The target is a GNAT-family acetyltransferase from Cytophagales, or possibly one domain of it. The site considered here takes in helices, strands and the loops between them.

Target sequence: MKTLLKENIYIETASVQDAELLADLQCKMAWETEEYMLDRNTVLQGLQALFNDVSKGIYYKVTHNEQVIGCMLNTFEWSEWRNGYVLWIQSLYIVPEFRAQGLFKLMYQYLQHKVKADNNLMGIRLYVDKTNVKASQVYKAIGMSDEHYTFFEWLNE

The starting design is a 74-residue minibinder: MSLEELLEEAVEELREEYPDLELSEDDRRILKRALELDLEMEDLSDDEARRTFMELIEIYIIGSGGGLISSFIR

Predicted starting complex, target first:
Amino acid sequence: MKTLLKENIYIETASVQDAELLADLQCKMAWETEEYMLDRNTVLQGLQALFNDVSKGIYYKVTHNEQVIGCMLNTFEWSEWRNGYVLWIQSLYIVPEFRAQGLFKLMYQYLQHKVKADNNLMGIRLYVDKTNVKASQVYKAIGMSDEHYTFFEWLNE
Amino acid sequence: MSLEELLEEAVEELREEYPDLELSEDDRRILKRALELDLEMEDLSDDEARRTFMELIEIYIIGSGGGLISSFIR
């Protein structure tokens, strides 16, 4: 059920009972990183929809002594070439009080372990802001690649 | 200075704000590799390399998650 990341800190699948808190964390993340005010009601509806449909993704919560201190969303991409799913890391947030403890690294390693242990999981992908060169260097240093693709999008706004 | 010595200086400076900061051997290997990728793009003085290590530690070890992964999923 829950997995130990380090002393008194665990990661586990979140559930609909966590939806209000997760919406709050996402609003905090958006404000902290971009000074952007997320529409909390829209985020909450999206979380409720996700918890009613496992194909949309899996939300994780990170807890310290049963208090939620971080979260992460995985979504799925089917790859017929690999006959399996690639996991996307999205919506990752760690509250300020628990930073500088290597939790991002431990959460990433947790996902790597899941992928290695499950024949249906083929890899991990994520986006990084093009201007964040240092983050890109970290991702390359941990073995990820940006060699083959550029991301394009058109959003129905 | 060696990359390891510069990394240790970066850790010592960050401990002023993050007294419990610890790096595993794997962390050190990853951080040195990330700096080496930066060095392939530009030459760095010892002071610049130390500051770059501090930025890399803030991203990889200290960060909120939002600074590592794009915060806007649209």

All structures and binding outcomes here are computed predictions, not measurements.

The first mutant is Ile62Val, in the binder's third helix. The starting design has no reliable placement on the target, so Ile62 has no contacts to describe. With Ile62Val, the binder is predicted to rank alongside the start. It still finds no definite position, and the edit is set aside.

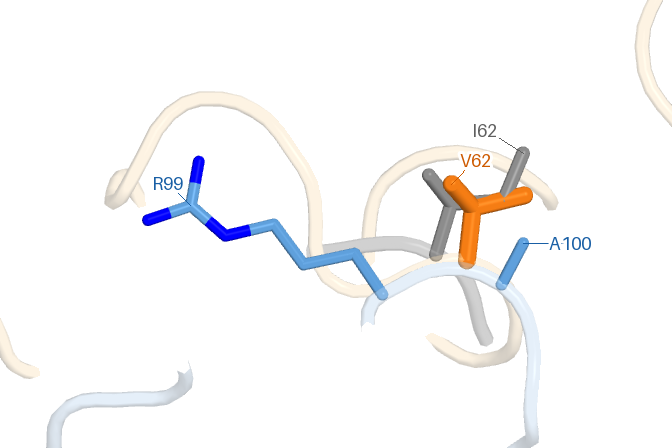
Ile62Val near target Arg99 and Ala100, with the old side chain gray, the new one orange and target residues blue. These views use one predicted model apiece and draw its polar contacts as dashes; only those that persist from model to model count as bonds in the text.

Leu56Phe/Ile62Val/Ser70Ile/Phe72Ser changes two positions in the third helix and two in the tail that follows, again with no established contacts beforehand. The modelled interaction gains strength over the start, and all four edits are kept. The binder now has a defined position. Phe56 lies against target Lys134, Gln137 and Val138, while Val62 meets target Arg99 and Ala100, with a backbone hydrogen bond to the latter. Ile70 rests on target Met29 and Glu34, and Ser72 grazes target Gln90, Tyr127 and Glu153. Added nonpolar surface at 56 and 70 may help, but no edit can be credited alone.

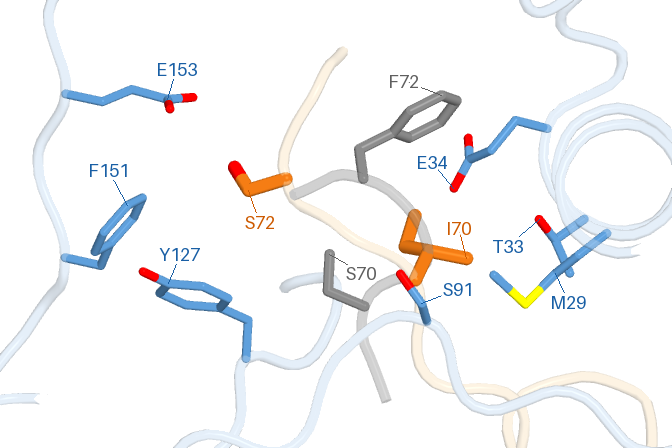
Ser70Ile and Phe72Ser in an overlay, with target Met29, Thr33, Glu34, Ser91, Tyr127, Phe151 and Glu153.

Ser24Asp/Thr52Ser/Leu68Gly/Ile73Pro spans much of the binder. Loop residue Ser24 just reaches target Lys105, and third-helix Thr52 leans on target Lys134. In the tail, Leu68 contacts target Thr33 and Tyr93, and Ile73 target Tyr36. In the prediction this set seems to help binding, and it is carried forward. Asp24 forms a salt bridge with target Lys105, Ser52 hydrogen-bonds to target Lys134, Gly68 pairs backbones with target Ile94, and Pro73 sits against target Tyr127. Binder Ile69 also moves, leaving target Ile89, Ser91 and Leu92 for Met29, Thr33 and Tyr93. Polar partners for the lysines and a reseated tail could both contribute.

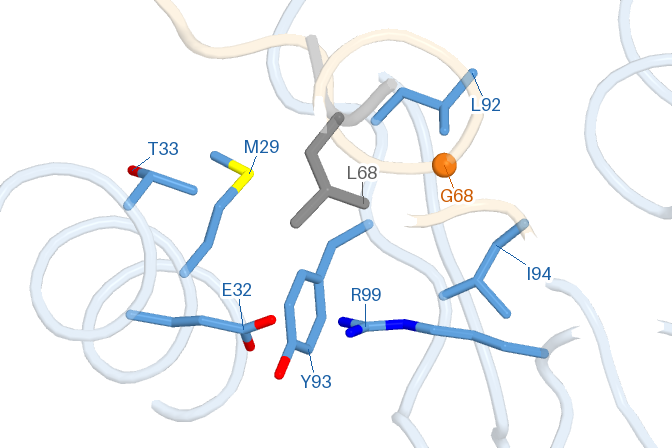
Leu68Gly with target Met29, Glu32, Thr33, Leu92, Tyr93, Ile94 and Arg99.

Ala34Arg/Phe56Tyr/Val62Asn/Gly67Ala alters second-helix Ala34, which touches target Gln137, and tail residue Gly67, which skims target Leu92, Phe104 and Tyr139. It also replaces Phe56 and Val62, whose contacts are as above. The complex is predicted to bind far less tightly than that of the best design so far, and the binder loses its defined position. Crowding at the small residues or added polarity at the nonpolar ones may be responsible.

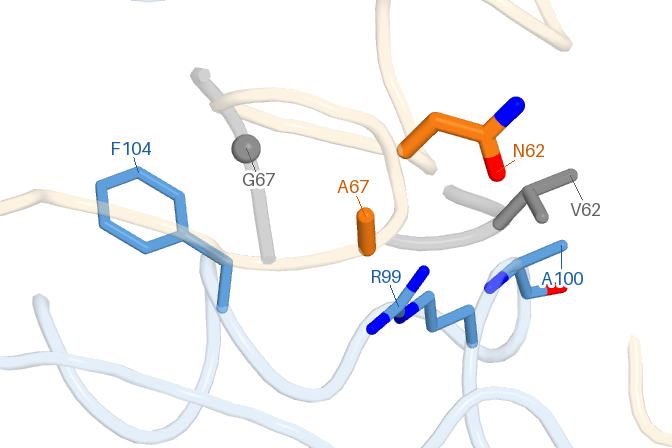
Val62Asn and Gly67Ala with target Arg99, Ala100 and Phe104.

Gly66Glu adds a side chain to a tail residue whose backbone hydrogen-bonds to target Tyr139. This mutant is predicted to engage the target more strongly than the best design so far, and replaces it. The Glu66 backbone bonds to target Asn132, binder Gly67 takes over the bond to Tyr139, and binder Ile70 reaches target Phe104, although Gly68 loses its bond to target Ile94. The new carboxylate lies near the like-charged target Asp129, so the gain more plausibly comes from a rearranged tail than from charge.

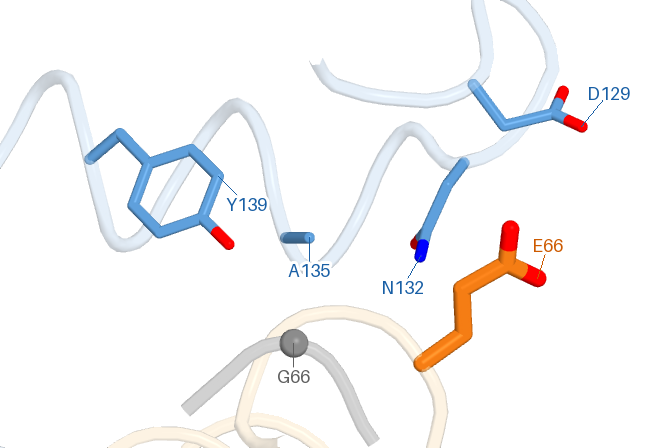
Gly66Glu with target Asp129, Asn132, Ala135 and Tyr139.

Arg33Met/Ile61Pro/Glu66Ser/Arg74Gln edits second-helix Arg33, which lies on target Ala141, and third-helix Ile61, which pairs backbones with target Gly102. In the tail, Glu66 bonds to target Asn132 and Arg74 forms a salt bridge with target Glu34. With these edits, the binder is expected to rank far below the best design so far. No dependable binding mode remains. Proline may distort the backbone at 61, and glutamine cannot keep the salt bridge, but their effects are not separated.

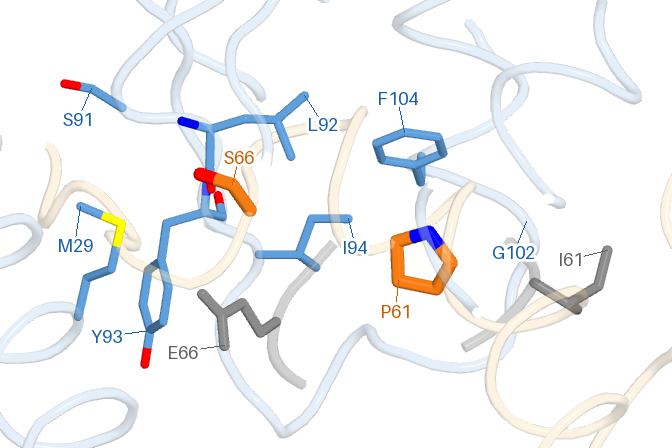
Ile61Pro and Glu66Ser in an overlay, with target Met29, Ser91 to Ile94, Gly102 and Phe104.

Leu37Tyr enlarges a second-helix residue that rests on target Gln137 and Lys140. The modelled interaction keeps about the strength of the best design so far, so leucine stays. Tyrosine retains both contacts and adds target Ala141, suggesting room for a ring but little reward for one.

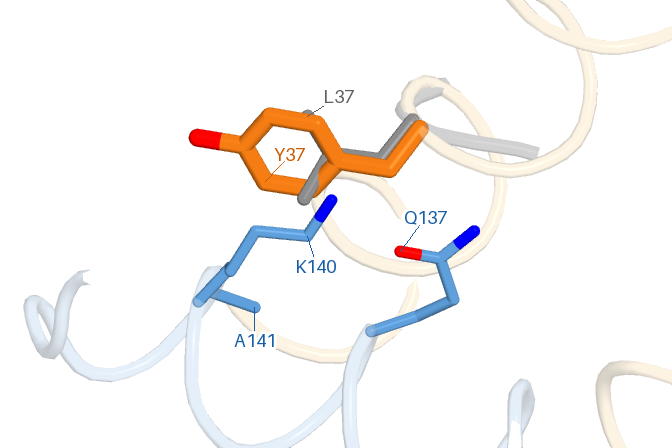
Leu37Tyr with target Gln137, Lys140 and Ala141.

Leu37Val/Ser52Lys/Glu55Gln/Ile61Met changes that same leucine, two third-helix partners of target Lys134, and the residue bonded to target Gly102. Computationally, the set seems to hurt binding badly, leaving the binder without a clear placement. A lysine at 52 could repel target Lys134, though the other edits may share the blame.

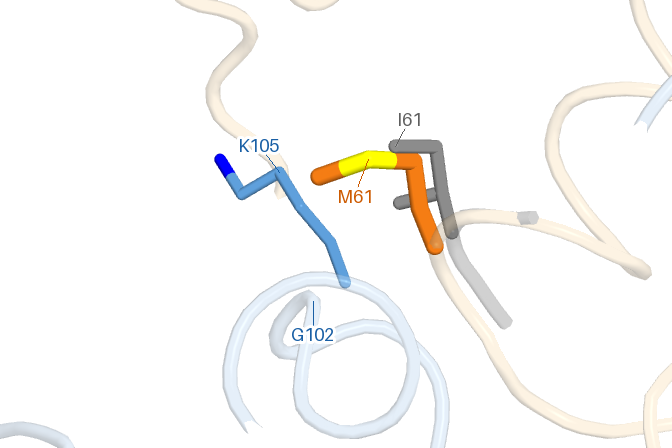
Ile61Met with target Gly102 and Lys105.

Glu66Trp replaces the tail glutamate that sits near target Asp129 and bonds through its backbone to target Asn132. The complex is predicted to bind less tightly than that of the best design so far. Trp66 lies against Asn132, and binder Asp27 and Ser72 gain contacts with target Lys105 and Ser91, respectively. However, binder Ser64 leaves target Arg99, Gly67 loses its bond to target Tyr139, and Pro73 leaves target Gln90. The bulky ring probably disturbs the tail arrangement that glutamate supports.

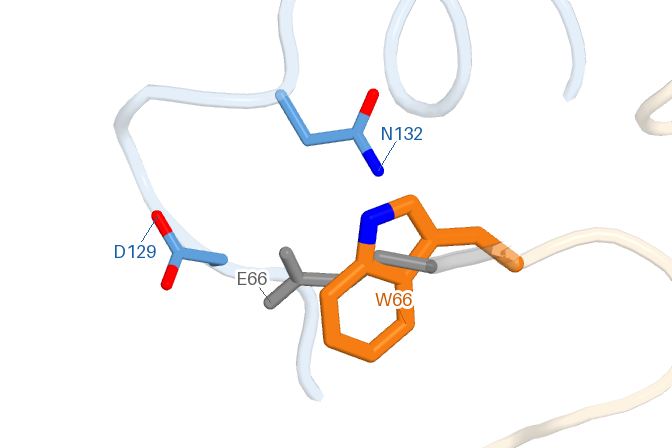
Glu66Trp with target Asp129 and Asn132.

Pro73Ala trims a tail residue that contacts target Gln90 and Tyr127. The mutant is predicted to engage the target about as strongly as the best design so far, and is not adopted. Alanine only brushes Gln90, so the proline's contacts appear to count for little.

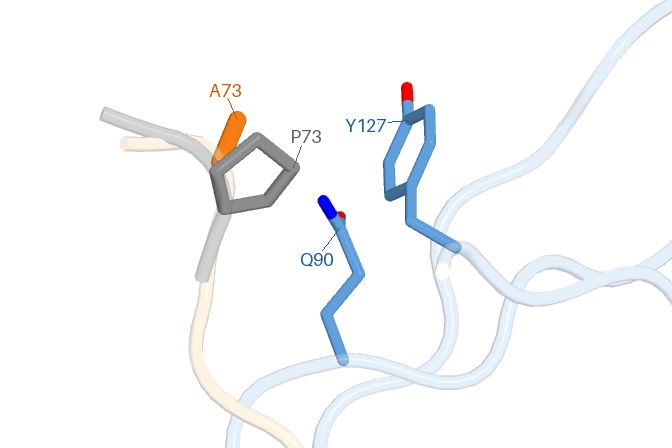
Pro73Ala with target Gln90 and Tyr127.

Ala34Ile/Glu55Ser/Val62Thr/Arg74Phe changes, in order, binder partners of target Gln137, Lys134, Arg99 with Ala100, and Glu34. With these edits, the binder is predicted to rank far below the best design so far, and its position becomes uncertain. Extra bulk at 34, a hydroxyl at 62 and the removal of two charges are all possible causes.

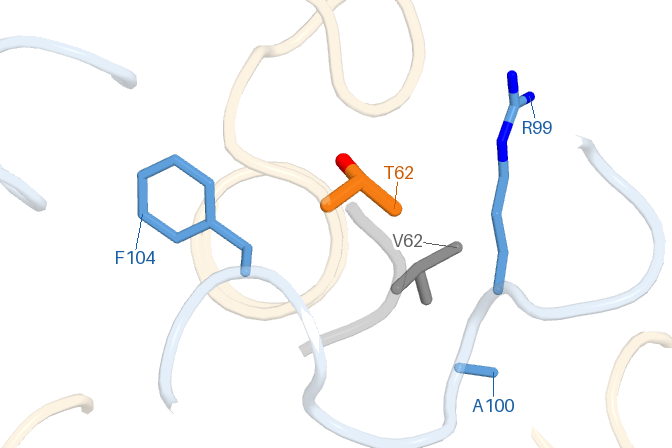
Val62Thr in an overlay, with target Arg99, Ala100 and Phe104.

Ile69Leu moves the branch point of a tail side chain lodged against target Met29, Thr33 and Tyr93. The computed interaction gains strength over the best design so far, and the edit is kept. Leucine holds those contacts and adds target Ile94 and Arg99, while binder Ser71 gains a hydrogen bond to target Glu34. Since the two side chains are isomers, a better fit in shape is the likely reason.

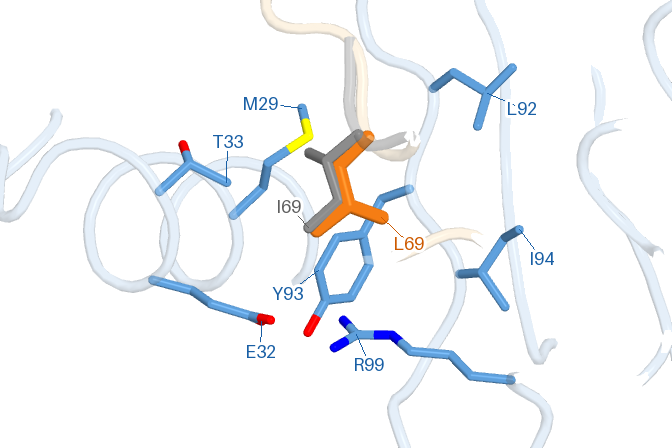
Ile69Leu with target Met29, Glu32, Thr33, Leu92, Tyr93, Ile94 and Arg99.

Leu21Trp/Asp38Ile/Glu55Tyr/Val62Met replaces loop residue Leu21, at the fringe of target Ala100, and second-helix Asp38, which makes a salt bridge to target Lys134 and a hydrogen bond to target Gln137. Binder Glu55 also touches Lys134, and Val62 bonds to Ala100. The complex is expected to bind far less tightly than that of the best design so far, and no trustworthy placement emerges. Stripping two acids from around Lys134 may matter, as may the added bulk.

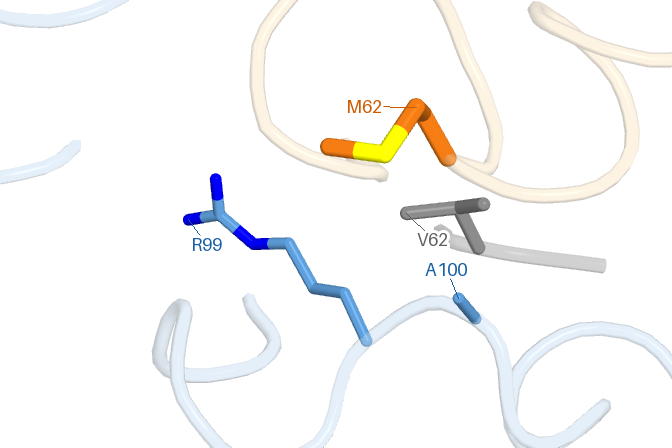
Val62Met with target Arg99 and Ala100.

Asp38Ala changes only the aspartate that links target Lys134 and Gln137. In the prediction it seems to hurt binding severely, and the binder no longer settles on the target. Alanine can make neither polar contact, which suggests that this carboxylate anchors the second helix.

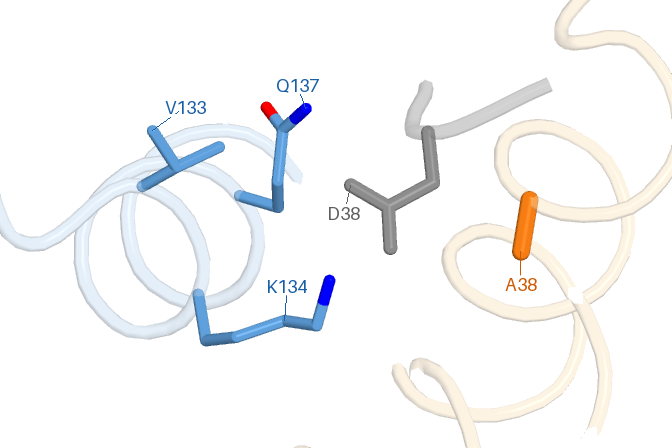
Asp38Ala in an overlay, with target Val133, Lys134 and Gln137.

Leu37Tyr returns on the design carrying Leu69, where Leu37 still meets target Gln137 and Lys140. The mutant is predicted to engage the target about as strongly as the best design so far, and leucine again stays. Tyrosine touches the same residues, so its ring apparently adds little.

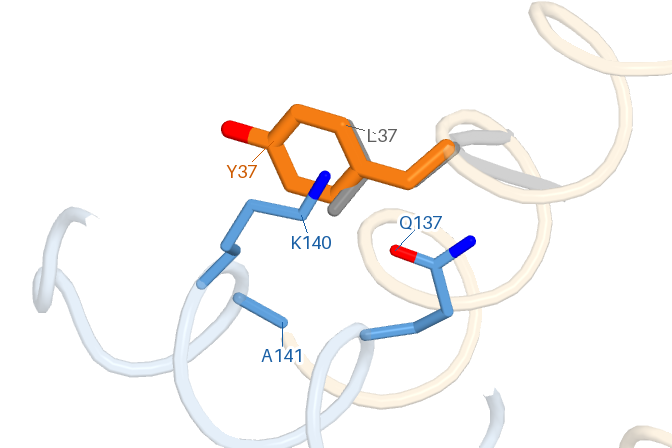
Leu37Tyr beside target Gln137, Lys140 and Ala141.

Asp27Asn neutralizes a second-helix residue that forms a salt bridge with target Lys105. With this edit, the binder is predicted to rank far below the best design so far. Asn27 hardly reaches the lysine, and binder Asp26 takes up a salt bridge with it instead. Asparagine is close to aspartate in size, so the exact placement of the charge probably matters.

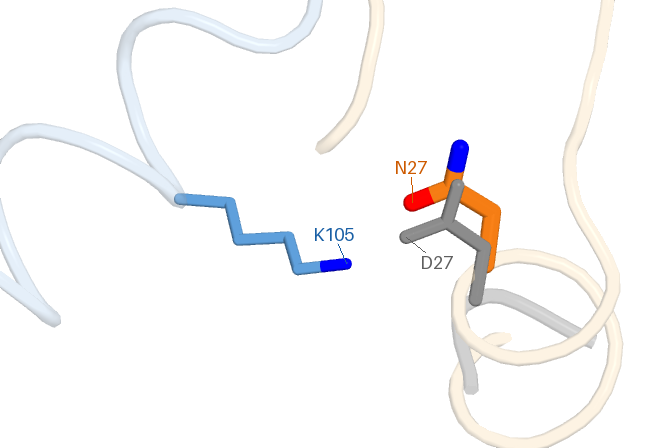
Asp27Asn with target Lys105.

The best design overall is the one produced by Ile69Leu, with a confidently modelled interface and far better predicted binding than the start. It carries Ser24Asp/Thr52Ser/Leu56Phe/Ile62Val/Gly66Glu/Leu68Gly/Ile69Leu/Ser70Ile/Phe72Ser/Ile73Pro.

Final sequence: MSLEELLEEAVEELREEYPDLELDEDDRRILKRALELDLEMEDLSDDEARRSFMEFIEIYIVGSGEGGLISSPR

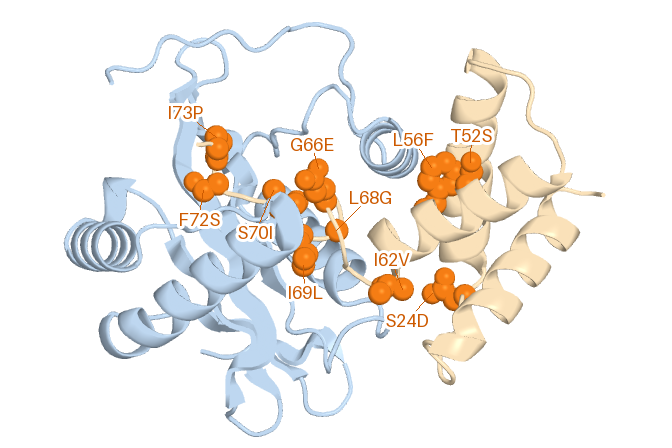
The final complex, with the target pale blue, the binder pale orange and side chains that differ from the start as orange spheres.

The predictions favor a binder that meets the target's lysines with well-placed acids. Single edits make the clearest case for binder Asp38 facing target Lys134 and Gln137, and binder Asp27 facing target Lys105. Binder Asp24, Ser52 and Glu55 surround the same lysines, and Arg74 pairs with target Glu34, though these are tested only in groups. The same caveat covers the nonpolar binder residues Phe56, by target Val138, Val62, by target Ala100, and Ile70, by target Ile89, Leu92 and Phe104.

In the binder's tail, the predictions prefer leucine to isoleucine at 69, and glutamate to glycine or tryptophan at 66. They tolerate tyrosine at 37 and alanine at 73. They argue against neutralizing 27 or 38 or putting a large ring at 66 and, less certainly, against lysine at 52, proline at 61, bulk at 34 and polar side chains at 62.